# An antibody Fv against a Bacillaceae IDEAL domain protein

The surface covered by this antibody Fv, on an IDEAL domain-containing protein from Bacillaceae, took in part of a helix, an acidic loop, strands bearing hydrophobic side chains, and a loop nearer the N-terminus. Structures and outcomes alike were computed rather than measured, with each substitution judged by how a prediction rated the interface.

Target sequence: MDVNGKIIQGEFDRINDEFVLNQVKHFTTQSTLNKDQMDSIYDYLMNHKDEEDGQILTLNEQMLVRLSQEESSQFIEDLNQIRDLYE

Starting design: VH: QVQLVQSGAEVKKPGSSVKVSCKASGYTSGIRMISWVRQAPGQGLEYLGIIIPIQGKTNYNEKFKGRVTITADKSTSTAYMELSSLRSEDTAVYYCARILVRSKESGTGGVVWGQGTMVTVSS VL: DVVMTQSPLSLPVTLGQPASISCRSSQSLVDPEGVTQLYWFQQRPGQSPRRLIYEVSNRASGVPDRFSGSGSGTDFTLKISRVEAEDVGVYYCMQSLQGPLTFGQGTKLEIK

Computed backbone of the complex, before any changes:
């Protein structure tokens, strides 16, 4: 099932109960997130949503992706939609 | 204003380990992304690694392969860098820094460097 | 790893004269969003580094307008229009496109 959020895009794999993350902003990747990993990212973003400096991710163990405070809030919104698909 | 305060200077023997602390203040909560950079006497800046809390990951400079461990304690807002199997060429000032922020400085953060920790490795 | 190469490594300058420092990267520093991830830092004697320029040409807060950055892709320049005594120190370019973060070798600016 394709998921097209504001910040992230990917596919939910119903067989393995995992989200395949294919894109963050304009950056392509291929990362698989189970429910625990998804919940950990969500919880971190919620506890740090007021950081004016935003957040930084690493994709493909190398590429650095910067998220503004607003983009981090949009990331939280996207994760909320995906978290309901697990299980 | 955000400040990064590091532990004091250390003198170590070859083959031992050192653990440098970096306490962050001025943030409202939790652990922040912190880079570690060193500078040998009379030499340039050299990146060791960065902790990326959102992913629970650390990105290391492969040059230090297996010798560097970067950790954080969210309850004390303190980051740590441990370098093992010390050699004389590891003698340097070790900095913690928040250098990967949004391009525009804003709020409490911006780019901040700790005061540096001199680590001397001698026999 | 992205290699950053600075020149010159030593830059003696007469007070009040301009200075120019070159930095070249081994690959393009333009990210998928079109942002060029190139930074300049200044380290005065005995001090921690501080950021001068972010994303090629933007002065950080509190940096005098005599400092300017330019360049694109793989070739970058830091200029000081009129060198002052307080500008003595070592200048580093840094790429933050990808880990590991890498610095140029540094350019030591001194008054002759």
């Amino acid at each position: 099932m394709d998921v097209n959020g504001k910040i992230i895009q990917g596919e939910f794999d119903r067989i393995n109960d995992e989200f395949v993350l294919n894109q963050v902003k304009h950056f392509t990747t291929q990362s698989t997130l189970n429910k625990d990993q998804m919940d950990s990212i969500y919880d971190y973003l919620m506890n740090h949503k007021d950081e004016e400096d935003g957040q930084i991710l690493t994709l493909n163990e190398q590429m650095l992706v910067r998220l503004s405070q607003e983009e981090s809030s949009q990331f939280i919104e996207d994760l909320n939609q995906i978290r309901d698909l697990y299980e | 204003q955000v400040q990064l305060v590091q532990s004091g200077a250390e003198v170590k023997k070859p083959g031992s380990s050192v653990k440098v602390s970096c306490k962050a203040s001025g943030y409202t909560s939790g652990i922040r992304m912190i880079s570690w950079v060193r500078q040998a006497p009379g030499q340039g800046l050299e990146y060791l690694g960065i902790i990326i809390p959102i992913q629970g990951k650390t990105n290391y400079n492969e040059k230090f392969k297996g010798r560097v461990t970067i950790t954080a304690d969210k309850s004390t807002s303190t980051a740590y860098m441990e370098l093992s199997s010390l050699r004389s060429e590891d003698t340097a000032v070790y900095y913690c820094a928040r250098i990967l922020v949004r391009s525009k400085e804003s709020g409490t953060g911006g780019v901040v460097w700790g005061q540096g920790t001199m680590v001397t490795v001698s026999s | 790893d992205v290699v950053m190469t600075q020149s010159p490594l030593s830059l003696p300058v007469t007070l009040g004269q301009p200075a120019s420092i070159s930095c070249r990267s081994s690959q393009s520093l333009v990210d998928p969003e079109g942002v060029t991830q190139l930074y300049w830092f200044q380290q005065r004697p005995g001090q921690s580094p501080r950021r001068l320029i972010y994303e090629v040409s933007n002065r950080a807060s509190g940096v005098p307008d005599r400092f300017s950055g330019s360049g694109s892709g793989t070739d970058f320049t830091l200029k000081i229009s009129r060198v002052e005594a307080e500008d003595v120190g070592v200048y580093y370019c840094m790429q933050s496109l990808q880990g590991p973060l890498t610095f140029g070798q540094g350019t030591k600016l001194e008054i002759k």

Numbering is sequential along each chain and follows no antibody scheme. Binder residues are marked VH or VL, and all others belong to the target. Each mutant was built on and compared with the reference, meaning the best design up to that point.

## CDR-H2, CDR-L1 and the acidic rim

VH Asn59Tyr/VL Gln37Asp was predicted to be very harmful. VH Asn59 had hydrogen-bonded to the backbone of Glu61, and VL Gln37 had grazed Arg66. The mutant could not be placed reliably on the target. Tyrosine may have been too long to preserve the hydrogen bond, but its effect could not be separated from the aspartate's.

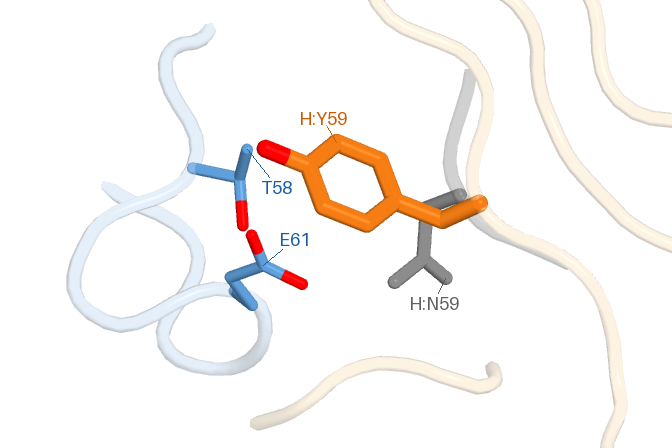
VH Asn59Tyr is laid onto the reference pose near Thr58 and Glu61, with the old side chain gray, the new one orange and target residues blue. Dashes in these pictures mark polar contacts in a single prediction; only those that persist from model to model count as bonds in the text.

With VH Gly30Arg/VH Gly110Arg, computed binding stayed about level. VH Arg110 formed salt bridges with Glu52 and Asp53, while VH Arg30 found no lasting partner where glycine had brushed His48. The new charge pairing may have been offset by lost contacts, including VH Ile52 with Thr58 and VH Asn59 with Glu61. Neither substitution was kept.

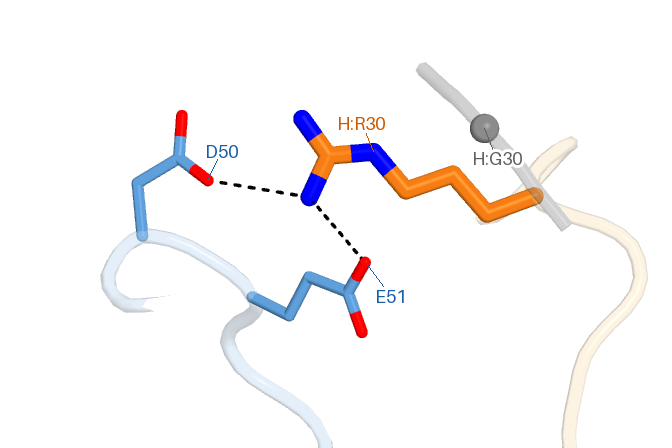
VH Gly30Arg appears beside Asp50 and Glu51, with the old binder laid onto the new pose.

VH Pro53Tyr/VL Pro32Val sent computed binding sharply down. VH Pro53 had rested against Tyr44, and VL Pro32 against His26 and Phe27. Proline both stiffens a loop and sits well on aromatic rings, so either role could have mattered, though no dependable complex emerged to show which.

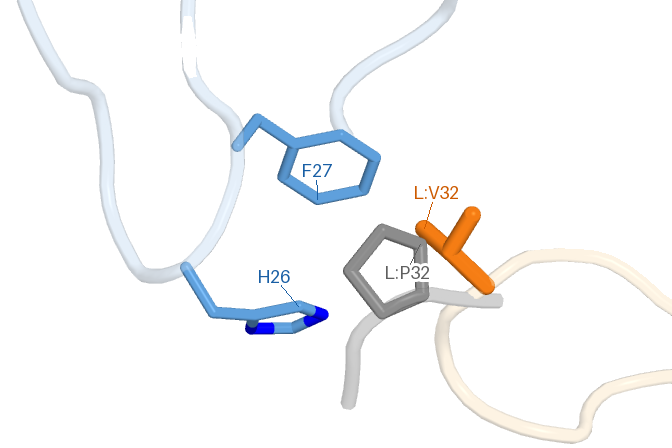
VL Pro32Val is shown with His26 and Phe27.

VH Ile52Asn/VH Lys57His was predicted to do serious harm. VH Ile52 had leaned on Thr58, which VH Lys57 only just reached. The mutant's placement was uncertain, but a polar asparagine plausibly suited this largely hydrophobic strand poorly. The histidine may also have contributed.

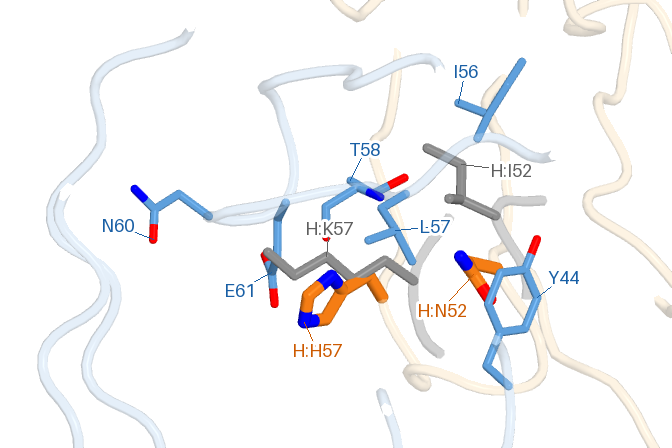
VH Ile52Asn/VH Lys57His is drawn with Tyr44, Ile56, Leu57, Thr58, Asn60 and Glu61.

For VL Asp31Arg, computed binding fell steeply. The aspartate had lain against Phe27, and its replacement left no trustworthy binding geometry. A long, positive side chain may have been hard to accommodate on a surface that also carried Lys25 and Arg66.

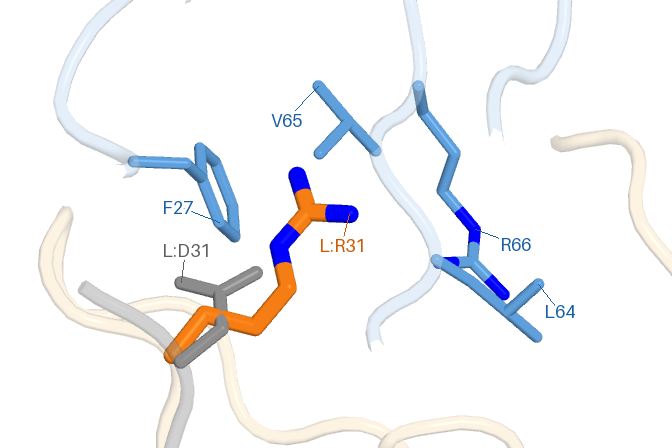
VL Asp31Arg is laid onto the reference pose beside Phe27, Leu64, Val65 and Arg66.

## Around Arg66 and the acidic loop

VH Arg102Glu was predicted to be harmless, but brought no gain and was not retained. The arginine had touched Leu67 and Ser68 while sitting near the like-charged Lys25. Glutamate instead made a main-chain hydrogen bond with Asp53. Tolerance of a charge reversal suggested that this position did not need to be positive.

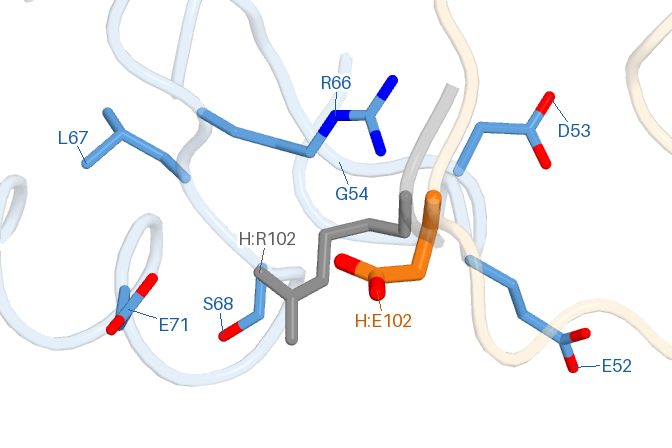
VH Arg102Glu is shown among target residues including Asp53, Arg66, Leu67 and Ser68.

Computed binding went down with VH Gly30Asn/VH Arg32Pro. The asparagine met His48 and hydrogen-bonded to it, but the proline held no stable contact where arginine had formed a salt bridge with Glu51. Losing that bridge, or constraining the loop with proline, may have outweighed the new bond.

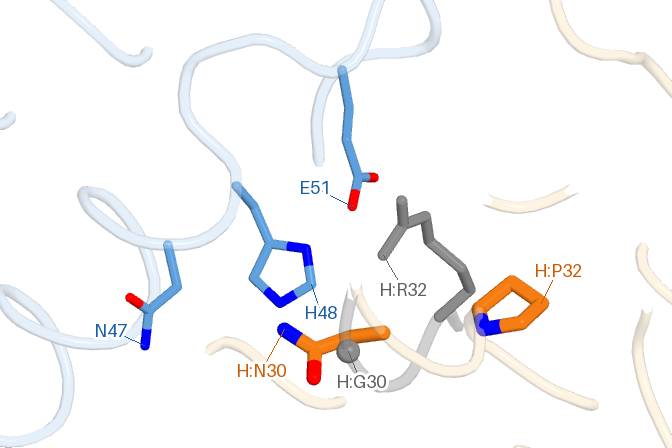
VH Gly30Asn/VH Arg32Pro appears with Asn47, His48 and Glu51.

VL Tyr39Asn left computed binding essentially unchanged. The tyrosine had only skimmed Arg66 and the asparagine made no persistent contact, so there was apparently little to lose. The starting design remained the reference.

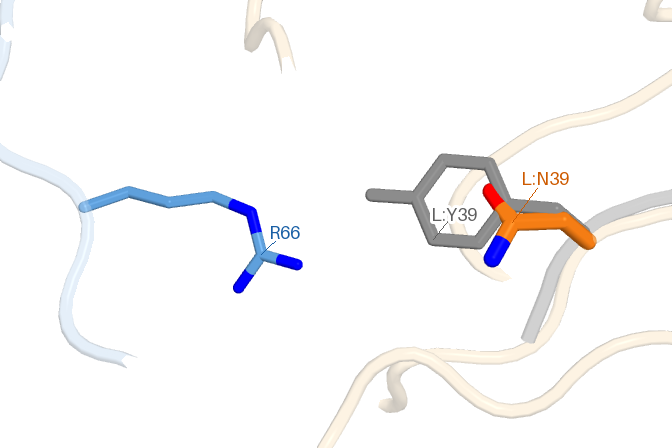
VL Tyr39Asn is drawn beside Arg66.

## The strands and their flanks

With VH Ile52Phe, computed binding went up greatly, and this mutant became the reference. Isoleucine had reached Thr58, whereas the phenylalanine ring spread across Ile56, Leu57, Thr58 and Leu64. Nearby, VH Lys57 settled against Thr58 and VH Leu100 against Leu64. The broader side chain probably buried hydrophobic surface that isoleucine had left poorly covered.

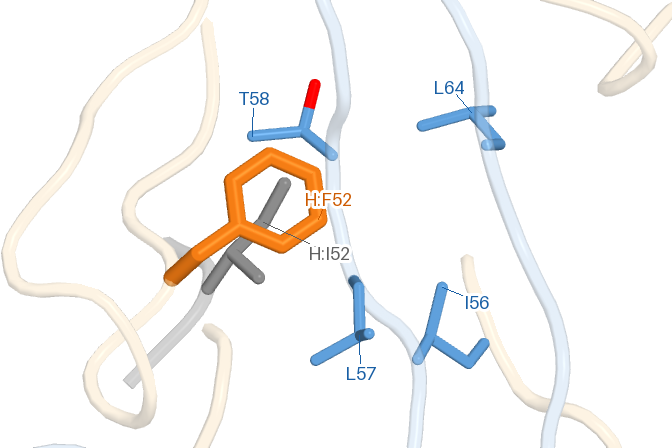
VH Ile52Phe is shown with Ile56, Leu57, Thr58 and Leu64.

VH Arg102Thr/VL Glu33Trp was predicted to be strongly harmful. In this reference, VH Arg102 hydrogen-bonded to Asp53 and lay along Ile56, Arg66, Leu67 and Ser68. VL Glu33 paired with Lys25 while touching His26 and Phe27. The mutant had no credible docked arrangement. Since VH position 102 had tolerated glutamate, trading the Lys25 salt bridge for a bulky tryptophan was a reasonable suspect, though it was never tested alone.

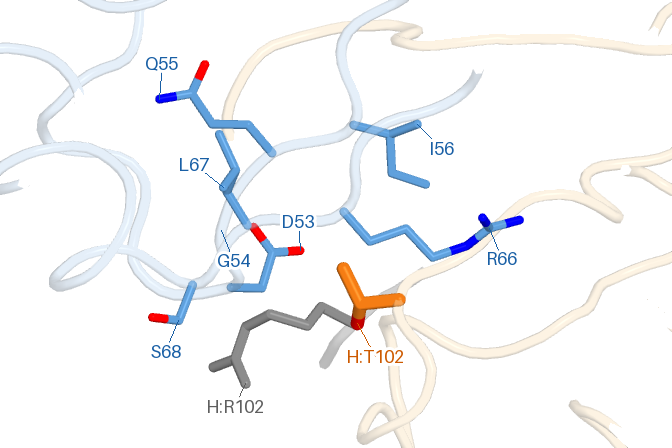
VH Arg102Thr appears with Asp53 through Ile56 and Arg66 through Ser68.

## The helix and its adjoining loop

VH Gly30Arg on its own drove computed binding far down. Where glycine had scarcely met His48, arginine lay against it, hydrogen-bonded to the Asn47 backbone and formed a salt bridge with Glu51. VH Arg102 lost a hydrogen bond to the Asp53 backbone, but the contacts did not explain so large a drop.

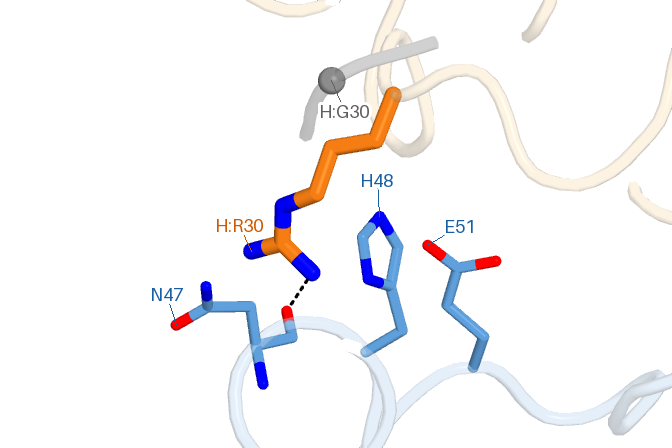
VH Gly30Arg is drawn with Asn47, His48 and Glu51.

The prediction for VH Pro53Leu/VL Ser96Leu was a harmful change. VH Leu53 still touched Tyr44. VL Leu96 kept the backbone hydrogen bond to Arg66 but lacked the hydroxyl through which serine had also bonded to it. VH Leu100 came away from Ile56 and Leu64, and these losses perhaps outweighed the new contacts of VH Arg32 with Asp53, Gly54 and Gln55.

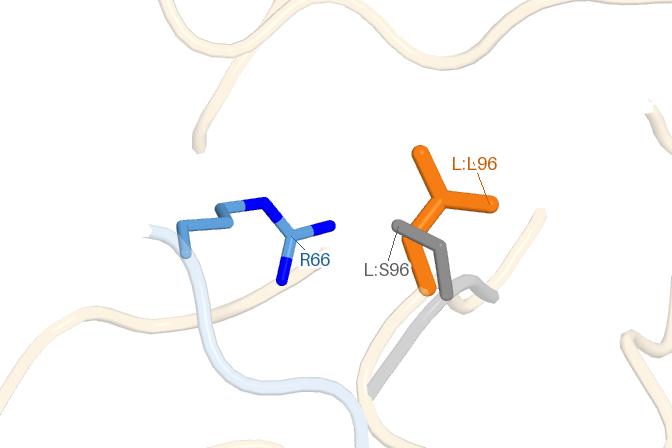
VL Ser96Leu is shown beside Arg66.

VH Gly30Arg/VH Met33Thr was predicted to be helpful, and both substitutions joined the reference. VH Arg30 again engaged Asn47 and His48, and now bridged to Asp50 as well as Glu51. VH Thr33 kept methionine's contact with Ile56, and VH Arg32 gained a salt bridge with Asp53. Because the arginine alone had fared badly on the same background, threonine made the difference here. Its smaller size may have let CDR-H1 settle against the acidic loop, although its value without the arginine remained unknown.

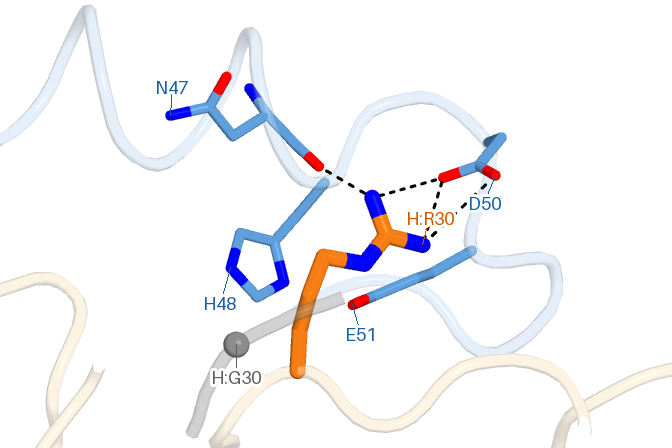
VH Gly30Arg appears with Asn47, His48, Asp50 and Glu51.

## The strands beneath CDR-H2, CDR-H3 and CDR-L3

VH Phe52Ile/VH Ile54Leu lowered computed binding. VH Leu54 covered much the same patch as isoleucine had, including Ile41, Tyr44, Leu45 and Leu57. VH Ile52, however, held only Thr58 and gave up Ile56, Leu57 and Leu64. This agreed with the earlier advantage of phenylalanine, without excluding a cost from the leucine.

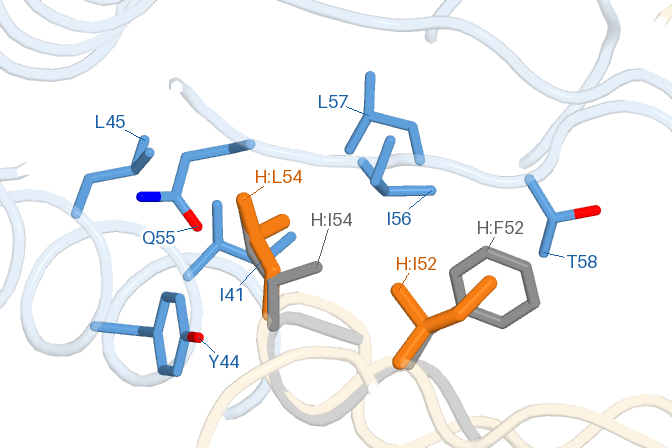
VH Phe52Ile/VH Ile54Leu is drawn with Ile41, Tyr44, Leu45 and Gln55 through Thr58.

VH Arg102Leu/VL Gly99Leu raised computed binding, and both substitutions were carried forward. VH Arg102 had by now been touching only Arg66, whereas leucine also reached Asp53, Leu67 and Ser68. VL Leu99 preserved glycine's main-chain hydrogen bond with Gln62 and added packing against Gln62 and Leu64. Either leucine, or both, could have improved the fit.

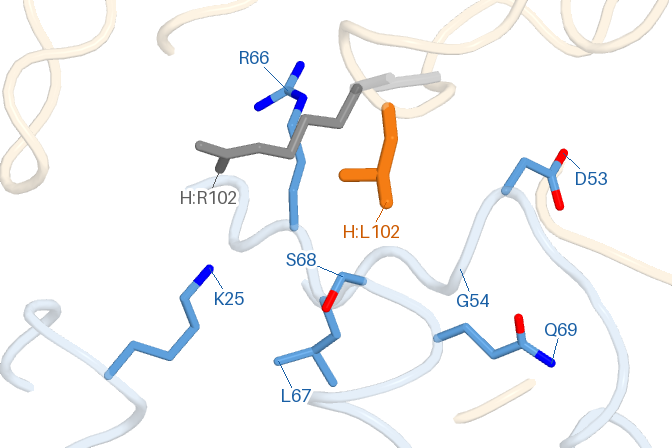
VH Arg102Leu is shown among target residues including Lys25, Asp53, Arg66, Leu67 and Ser68.

## The interface as a whole

The best design of the series carried VH Gly30Arg/VH Met33Thr/VH Ile52Phe/VH Arg102Leu/VL Gly99Leu. Its computed binding was far above that of the start, and its interface was predicted with confidence.

Best design: VH: QVQLVQSGAEVKKPGSSVKVSCKASGYTSRIRTISWVRQAPGQGLEYLGIIFPIQGKTNYNEKFKGRVTITADKSTSTAYMELSSLRSEDTAVYYCARILVLSKESGTGGVVWGQGTMVTVSS VL: DVVMTQSPLSLPVTLGQPASISCRSSQSLVDPEGVTQLYWFQQRPGQSPRRLIYEVSNRASGVPDRFSGSGSGTDFTLKISRVEAEDVGVYYCMQSLQLPLTFGQGTKLEIK

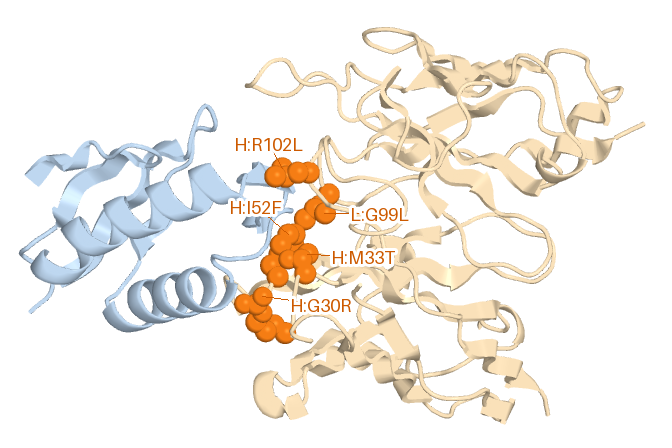
The whole complex is shown with the target pale blue, the binder pale orange and side chains that differ from the start as orange spheres.

The predictions favored a well-filled hydrophobic center, most clearly phenylalanine at VH 52 over Ile56, Leu57, Thr58 and Leu64. Aliphatic side chains surrounded it, with VH Ile54 reaching the helix and VH Leu100 the strands. Leucines at VH 102 and VL 99 were favored as a pair.

At the acidic loop, the preferred design offered arginines at VH 30, 32 and 98, although VH Arg30 helped only alongside VH Thr33. It also kept polar partners elsewhere: VL Glu33 for Lys25, VL Gln37 and VL Ser96 for Arg66, and VH Gln55 for the Thr58 backbone.

The predictions argued most directly against arginine at VL 31 and against introducing VH Arg30 alone. On the weaker evidence of paired substitutions, they also discouraged a small polar residue at VH 52, bulky replacements for VH Asn59 or VL Ser96, removal of the prolines at VH 53 and VL 32, and loss of the salt bridges made by VH Arg32 and VL Glu33.